# Mutating a minibinder against a bacterial phosphoesterase

Target, a bacterial phosphoesterase: MKILIIGDSHNNLSNLRHVMGFAKKNKAGAIIHTGDWGNFDNVKSVSDYGIPLYSCLGNADIDPNFKFEEFVKIEIDGVKIGIIHNIKKLKENREKFDIVFCGHTHKQNQEKNVINPGALENGINFAIYDTKTNQVEFMHE

Starting binder, 63 residues in three helices: QTYRDRFARVREMDADEKEDTIRRLIRNFARRIAQRGGRRGLSPRDREYARLLVEAAREVFAQ

Co-folded model of the target and the binder:
């Protein structure tokens, strides 16, 4: 399964829609958003594409309608995935997860099993994770 | 959770992270209001948010 990894969109709905078009074209089976949506209405706009959405709460996600947990644990295709906006606040050993997705710094980065897709706020920056190959591809336009 | 609870999380951030977060909240709020056309006025919920945001900004930028 291919998973689209995005974050730090900060109410840039145009960039969110752009990457959702990419997700549909490339048959992504899930969307992971690492927090800092900036506007709760953007969550519905992404969800309306009909692809399963998983998200954590970012520090700028101040609207109480955001019901996301600060640290999210999911399993997809037998892959144990952690999702946390600020990796410095992870209280569990990251080695308990096959991969951890984060945001906050707005910088595309991989350090061992921790992946930051970069930010959608001011550019088209994201990652694609393939659960079959365990490969991460960073994308920017 | 309430806006007050969420702003409590912001107040507990390190100074640099807090200032950056407050600047982003101001920008995001301004963008949201502009997208609504601005002429409808603020809802009671938007006014509560704005009051708490102004309070937080004063704590950070009132030096």
């Amino acid at each position: 399964m291919k998973i689209l990894i995005i974050g730090d969109s900060h109410n840039n709905l145009s960039n969110l829609r752009h990457v959702m078009g990419f997700a549909k074209k490339n048959k992504a089976g899930a969307i992971i958003h690492t927090g800092d949506w900036g506007n709760f209405d953007n969550v519905k706009s992404v969800s309306d594409y009909g692809i399963p959405l998983y998200s954590c709460l970012g520090n700028a996600d101040i609207d109480p309608n955001f019901k996301f947990e600060e640290f999210v644990k999911i399993e997809i295709d037998g892959v144990k995935i952690g999702i946390i906006h600020n990796i410095k606040k992870l209280k569990e050993n990251r080695e308990k997860f096959d991969i951890v997705f984060c945001g906050h710094t707005h910088k595309q980065n991989q350090e061992k099993n921790v992946i930051n897709p970069g930010a959608l706020e001011n550019g088209i920056n994201f990652a694609i994770y393939d659960t079959k190959t365990n490969q991460v591809e960073f994308m920017h336009e | 959770q309430t806006y007050r609870d969420r702003f409590a999380r912001v107040r507990e951030m390190d100074a640099d992270e807090k200032e950056d977060t407050i600047r982003r909240l101001i920008r995001n709020f301004a963008r949201r209001i502009a997208q609504r056309g601005g002429r409808r006025g603020l809802s009671p919920r938007d006014r509560e948010y704005a009051r708490l945001l102004v309070e937080a900004a004063r704590e950070v930028f009132a030096q």

The site consists mostly of target loops. It includes a cluster of aspartates and histidines (D8, D36, H10, H104, H106), an asparagine-rich edge (N11, N12, N39), and a stretch from N59 to F66 that mixes nonpolar and acidic side chains. All structures and effects on binding described here come from computer prediction, not from experiments.

## Mutant 1

Q: What does M13→Y do in the loop after the binder's first helix?

A: It is predicted to be neutral. Tyrosine rests against target N59 just as methionine does, and the ring finds no new partner. The starting design stays the best design so far.

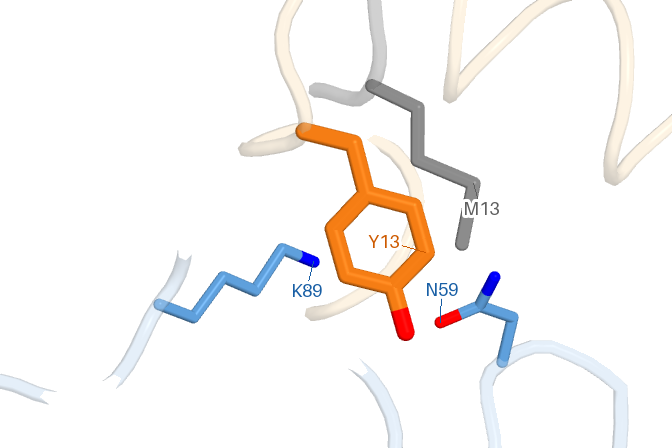
M13→Y near target N59 and K89, with the old side chain gray, the new one orange and target residues blue. Each close-up shows one of several predicted models, with close polar atoms joined by dashes; the discussion ignores those that don't recur across predictions.

## Mutant 2

Q: What about F7→N and R9→E in helix 1, with E17→R in helix 2?

A: The set is predicted to be highly damaging and is dropped. Originally, binder F7 touches target I62, binder R9 pairs with target E70, and binder E17 lies against target H104. The mutant cannot be placed reliably. Lost nonpolar contact and repulsion from target E70 are possible causes.

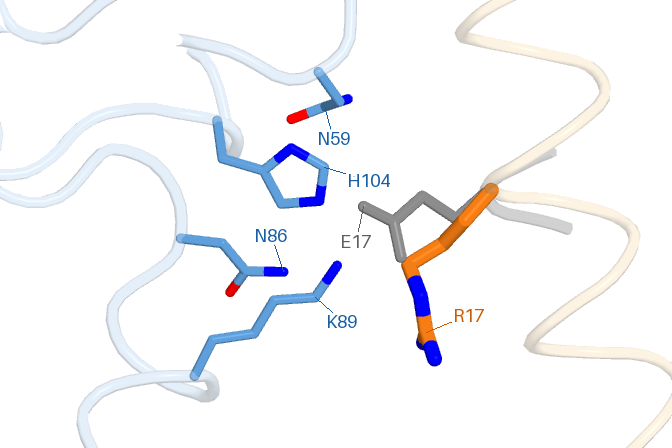
E17→R, overlaid on the earlier pose, near target N59, K89 and H104.

## Mutant 3

Q: How do R32→F and Q35→N in helix 2 fare alongside L53→T in helix 3?

A: They come out far ahead in the prediction. Binder R32 and Q35 only graze target N11 and N39, whereas the new ring lies against N39 and the shorter amide hydrogen-bonds to the N11 backbone. Position 53 has no lasting target contact either way.

Meanwhile, binder R24 trades its salt bridge with target E121 for bridges to D8 and D36 and a bond to the H104 backbone. Binder M13 and E17 leave target N59 and H104, respectively. The mutations cannot be credited separately here, and all three carry forward in the best design so far.

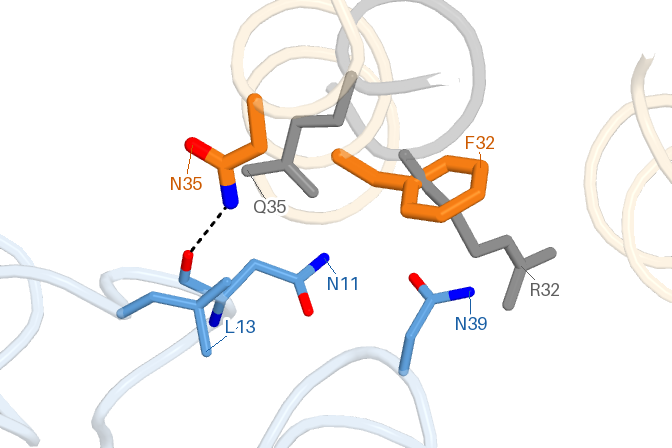
Q35→N and R32→F near target N11, L13 and N39.

## Mutant 4

Q: What follows from E17→D, R24→H and F29→H in helix 2?

A: The predicted effect is strongly deleterious, so none is kept. Histidine 24 still touches target H10 but lacks arginine's bridges to D8 and D36, plausibly because it is shorter and mostly uncharged. Position 17 swaps a salt bridge with target K89 for a hydrogen bond to H104, and position 29 loses a faint contact with target N11.

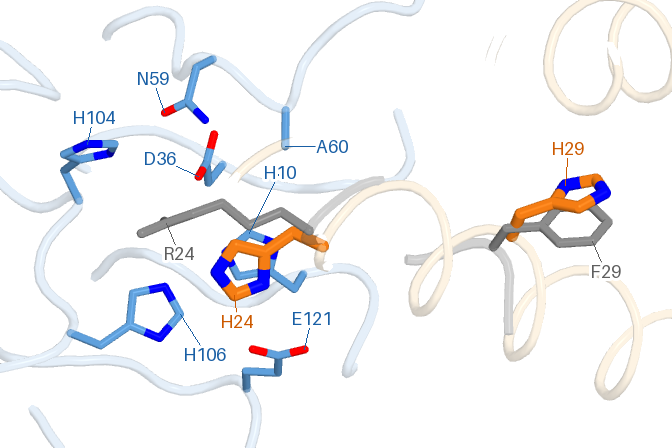
R24→H and F29→H with target H10, D36, H104 and H106.

## Mutant 5

Q: How does T21→I in helix 2 compare?

A: It comes out behind in the prediction, and threonine stays. Both side chains touch target N59, but only threonine has a hydroxyl to hydrogen-bond with it, which probably explains the difference. Binder N28 also loses contact with target G38.

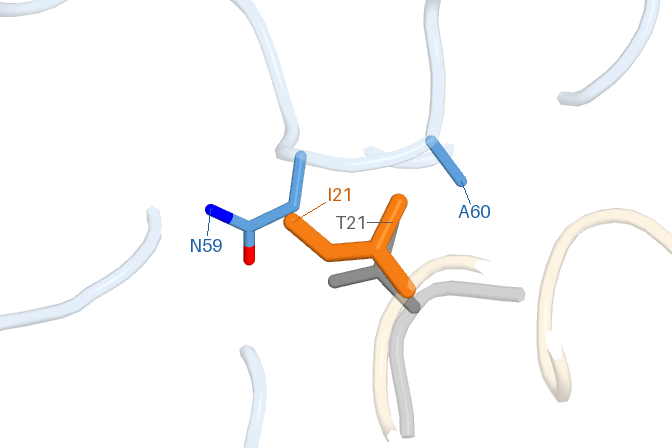
T21→I beside target N59 and A60.

## Mutant 6

Q: What happens with Y3→K and F7→I in helix 1, plus N35→W in helix 2?

A: This mutant is predicted to be very damaging and is set aside. Binder Y3 covers target I62, D63 and P64 and hydrogen-bonds to D63, while lysine reaches only P64. Position 7 lets go of target I62, and tryptophan 35 exchanges the bond to target N11 for contact with L13. Any of these losses could contribute.

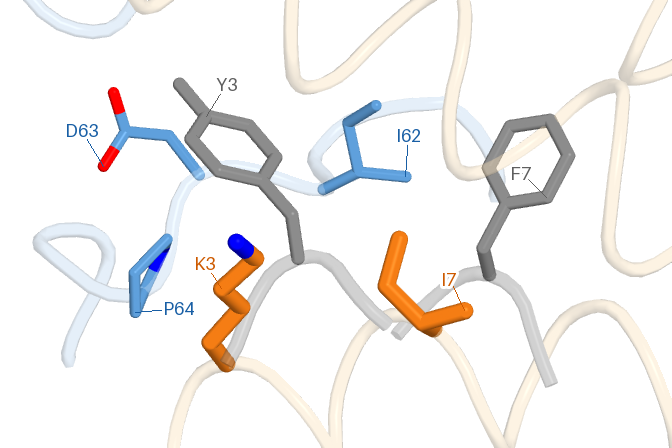
Y3→K and F7→I beside target I62, D63 and P64.

## Mutant 7

Q: What if F32→R alone restores the starting residue in helix 2?

A: The reversal is predicted to be strongly deleterious, so F32 remains. Arginine merely brushes target N11, G38 and N39, and binder R24 loses its links to target D8, D36 and the H104 backbone. This isolates position 32 as important, and suggests that its ring, seated on target N39, helps position the whole helix.

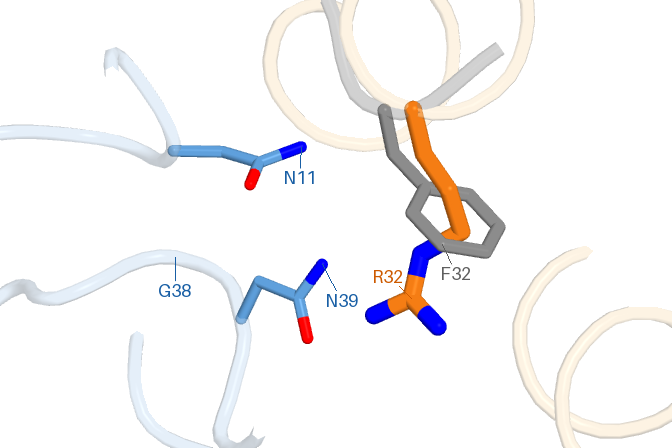
F32→R near target N11, G38 and N39.

## Mutant 8

Q: How do Y3→M, F32→K and R45→H, one in each helix, fare together?

A: They fall far behind in the prediction and are discarded. Methionine keeps target I62 and P64 but loses D63, and lysine leaves target N39. Histidine touches target P64 in place of arginine's salt bridge to D63. The binder also shifts on the site, so no single cause stands out.

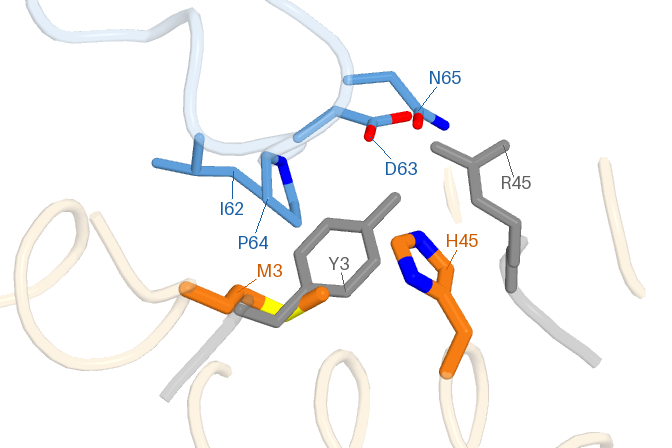
Y3→M and R45→H near target I62, D63, P64 and N65.

## Mutant 9

Q: What does N35→Y in helix 2 do by itself?

A: It is predicted to be severely damaging, and N35 stays. Asparagine hydrogen-bonds to the backbone of target N11, while with tyrosine no dependable binding arrangement emerges. A bulky ring may not fit where the small amide does.

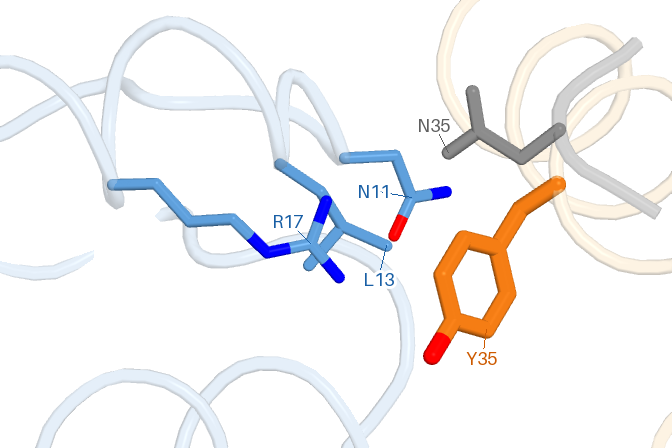
N35→Y, overlaid on the earlier pose, near target N11, L13 and R17.

## Mutant 10

Q: What about R27→T and N28→L in helix 2, with Y49→A in helix 3?

A: The prediction puts them far behind, and none carries forward. Threonine gives up the salt bridge to target E121, leucine cannot make asparagine's side-chain hydrogen bond to target H10, and alanine falls short of target I62. Binder R24 also switches from target D8 and D36 back to E121.

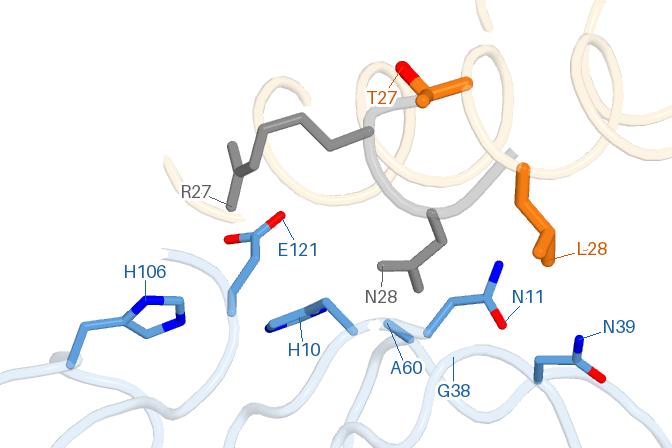
N28→L and R27→T near target H10, N11, G38 and E121.

## Mutant 11

Q: What is the effect of L25→K in helix 2?

A: A strongly deleterious effect is predicted, so L25 is retained. Leucine sits against target A60 and I62, whereas the lysine mutant has no trustworthy placement. This nonpolar patch probably offers nothing to compensate for burying a charge.

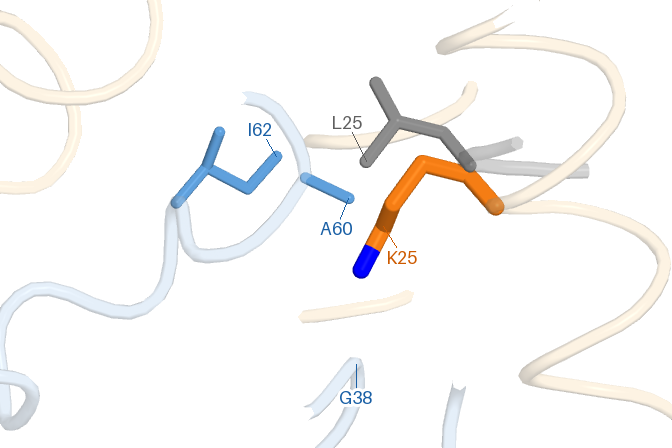
L25→K beside target G38, A60 and I62.

## Mutant 12

Q: What if R6→Y, R31→Y and R45→Y replace an arginine in each helix?

A: The trio is predicted to be highly damaging and is not adopted. Binder R6 hydrogen-bonds to the target backbone at D61, D63 and F66. Binder R31 bonds to target N122 and the E121 backbone, and binder R45 pairs with target D63. Tyrosine lacks arginine's charge and multiple donors, a plausible cause, though the mutant's own contacts are uncertain.

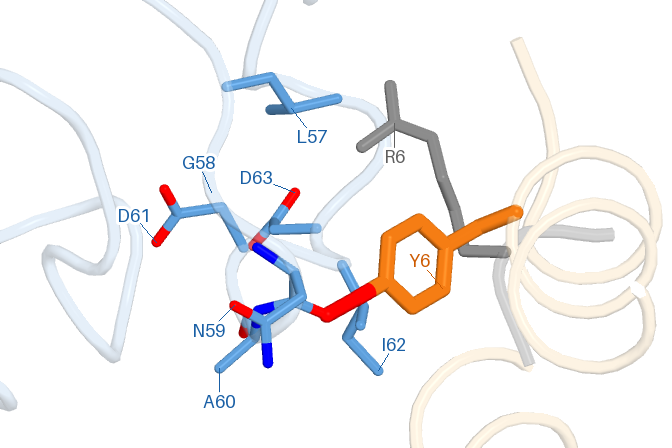
R6→Y near target L57, D61, I62 and D63.

## Mutant 13

Q: How does helix 2 respond to N28→S, F32→S and N35→Q?

A: The mutant comes out far behind in the prediction and is dropped. Serine 28 loses target H10 but bonds to the G38 backbone, serine 32 bonds to target N11 and N39, and glutamine keeps the bond to target N11. Binder R24, however, leaves target D8 and D36. The new hydrogen bonds apparently cannot make up for the lost packing and salt bridges.

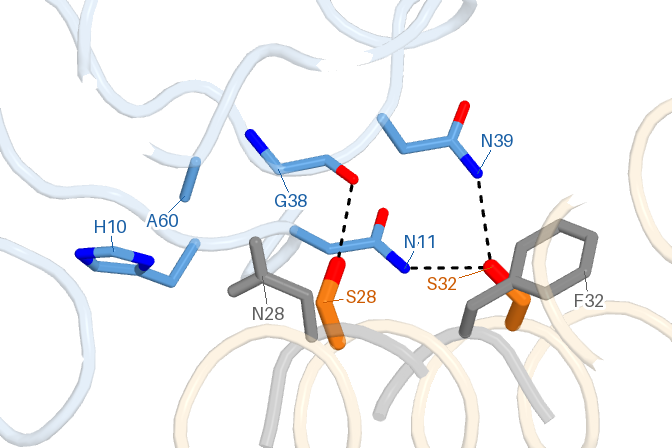
N28→S and F32→S near target H10, N11, G38 and N39.

## Mutant 14

Q: What does Y3→H do in helix 1?

A: It is predicted to be very deleterious, and Y3 stays. Histidine still touches target D63 and P64, but loses the I62 contact and the hydrogen bond to D63. Tyrosine's longer, hydroxyl-tipped ring seems able to do both jobs at once.

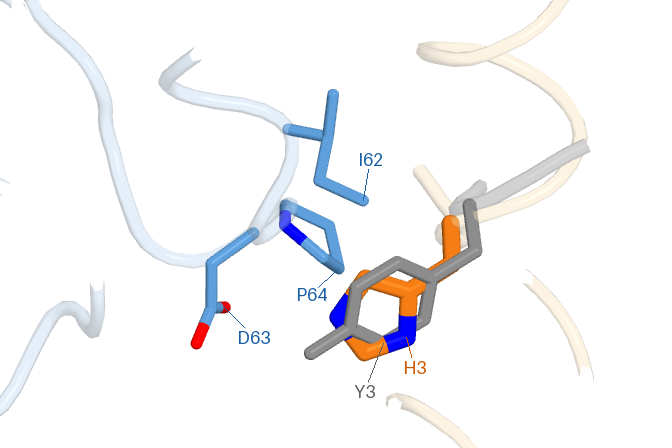
Y3→H beside target I62, D63 and P64.

## Mutant 15

Q: And R6→D, in the same helix?

A: In the prediction it lands far behind, so R6 remains. Arginine donates hydrogen bonds to the backbone of target D61, D63 and F66, while the mutant's position is unresolved. The short aspartate side chain cannot donate these bonds and is probably repelled by this acidic loop.

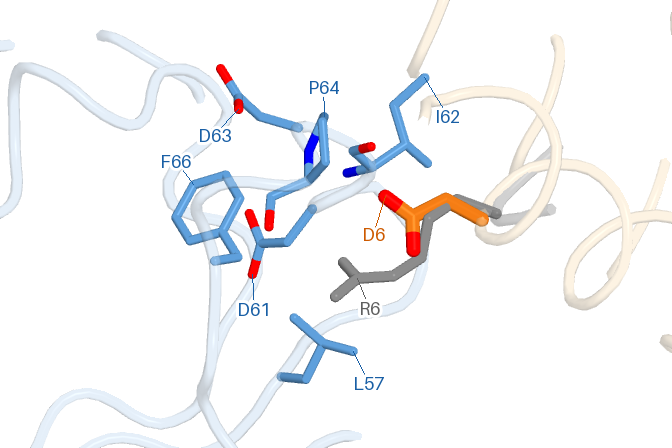
R6→D near target D61, I62, D63 and F66.

## Mutant 16

Q: What results from R6→H, R24→H and Y49→Q, across all three helices?

A: The combination is predicted to be severely damaging and is left behind. It removes the arginines that hold the target's D61 loop and D8/D36 pair, along with a ring touching target I62. No reliable complex is modelled, and the three effects cannot be separated.

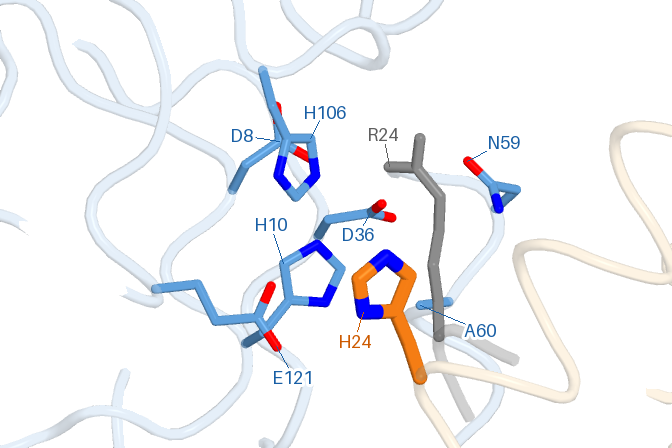
R24→H near target D8, H10, D36 and H106.

## Mutant 17

Q: How does D46→F in helix 3 fare?

A: It is predicted to be strongly deleterious, and D46 stays. The aspartate only skims target N39, yet the phenylalanine mutant cannot be positioned with any certainty. The contacts do not explain this result.

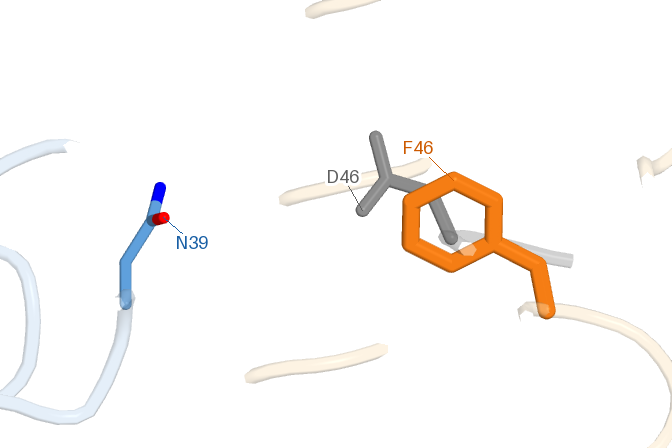
D46→F beside target N39.

## Mutant 18

Q: What does Y49→Q in helix 3 do on its own?

A: It is predicted to be beneficial and carries forward in the best design so far. Glutamine keeps tyrosine's contact with target I62, and binder R6 gains one with target P64. The slimmer side chain may let the binder settle against this loop. Mutant 16's result therefore probably stems from its arginine replacements.

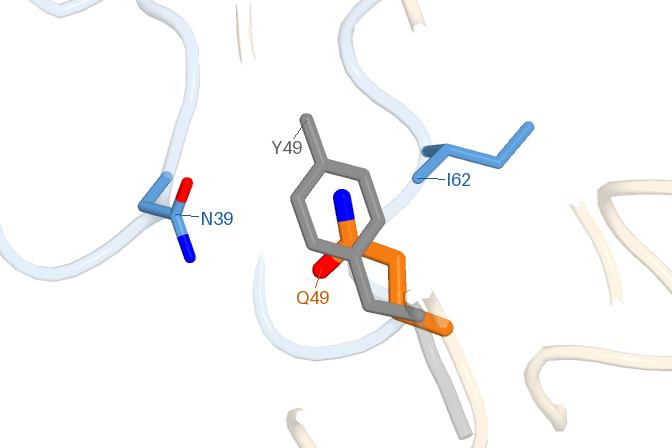
Y49→Q near target N39 and I62.

## Mutant 19

Q: What about R4→A in helix 1, with R24→H and A34→E in helix 2?

A: They come out far behind in the prediction and are not kept. Positions 4 and 34 have no lasting target contact before or after. Histidine 24 touches target H10 and H106 and bonds to E121, but loses D8 and D36, while binder F32 slips off target N39. R24→H is the likeliest cause, although it is not tested alone.

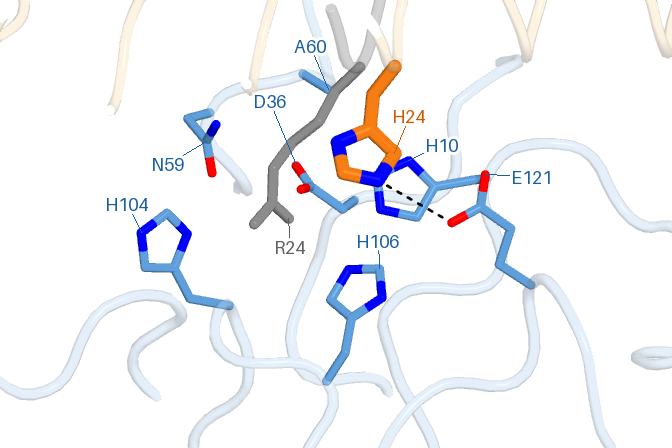
R24→H near target H10, D36, H106 and E121.

## The overall best design

Mutant 18 combines R32→F, Q35→N, Y49→Q and L53→T. It comes out far ahead of the start in the prediction, with a confidently modelled interface.

Its sequence: QTYRDRFARVREMDADEKEDTIRRLIRNFARFIANRGGRRGLSPRDREQARLTVEAAREVFAQ

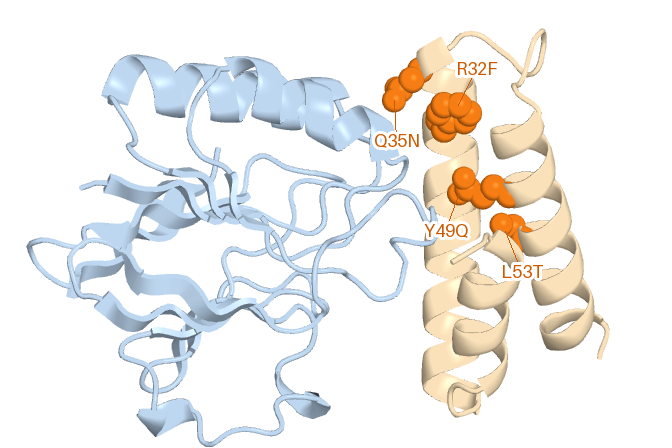
The whole complex, with the target pale blue, the binder pale orange and side chains that differ from the start as orange spheres.

## What this target wants from a binder

Along the target's N59 to F66 loop, the predictions favor a tyrosine at binder position 3 for packing and hydrogen bonding, and an arginine at 6 for the target backbone. They also favor a threonine hydroxyl at 21, a nonpolar leucine at 25, and glutamine over tyrosine at 49.

On the rest of the site, they favor phenylalanine at binder position 32 against target N39 and a small amide at 35 for the backbone of target N11. The best designs also have binder R24 reaching target D8 and D36, though its replacement is seen only in combinations. Binder R9, E17, R27 and R45 add salt bridges, and binder N28 and R31 add hydrogen bonds, all of untested individual value.

The predictions argue against lysine at 25, an acid at 6, histidine at 3 or 24, isoleucine at 21, bulky rings at 35 or 46, and polar or charged replacements for the ring at 32.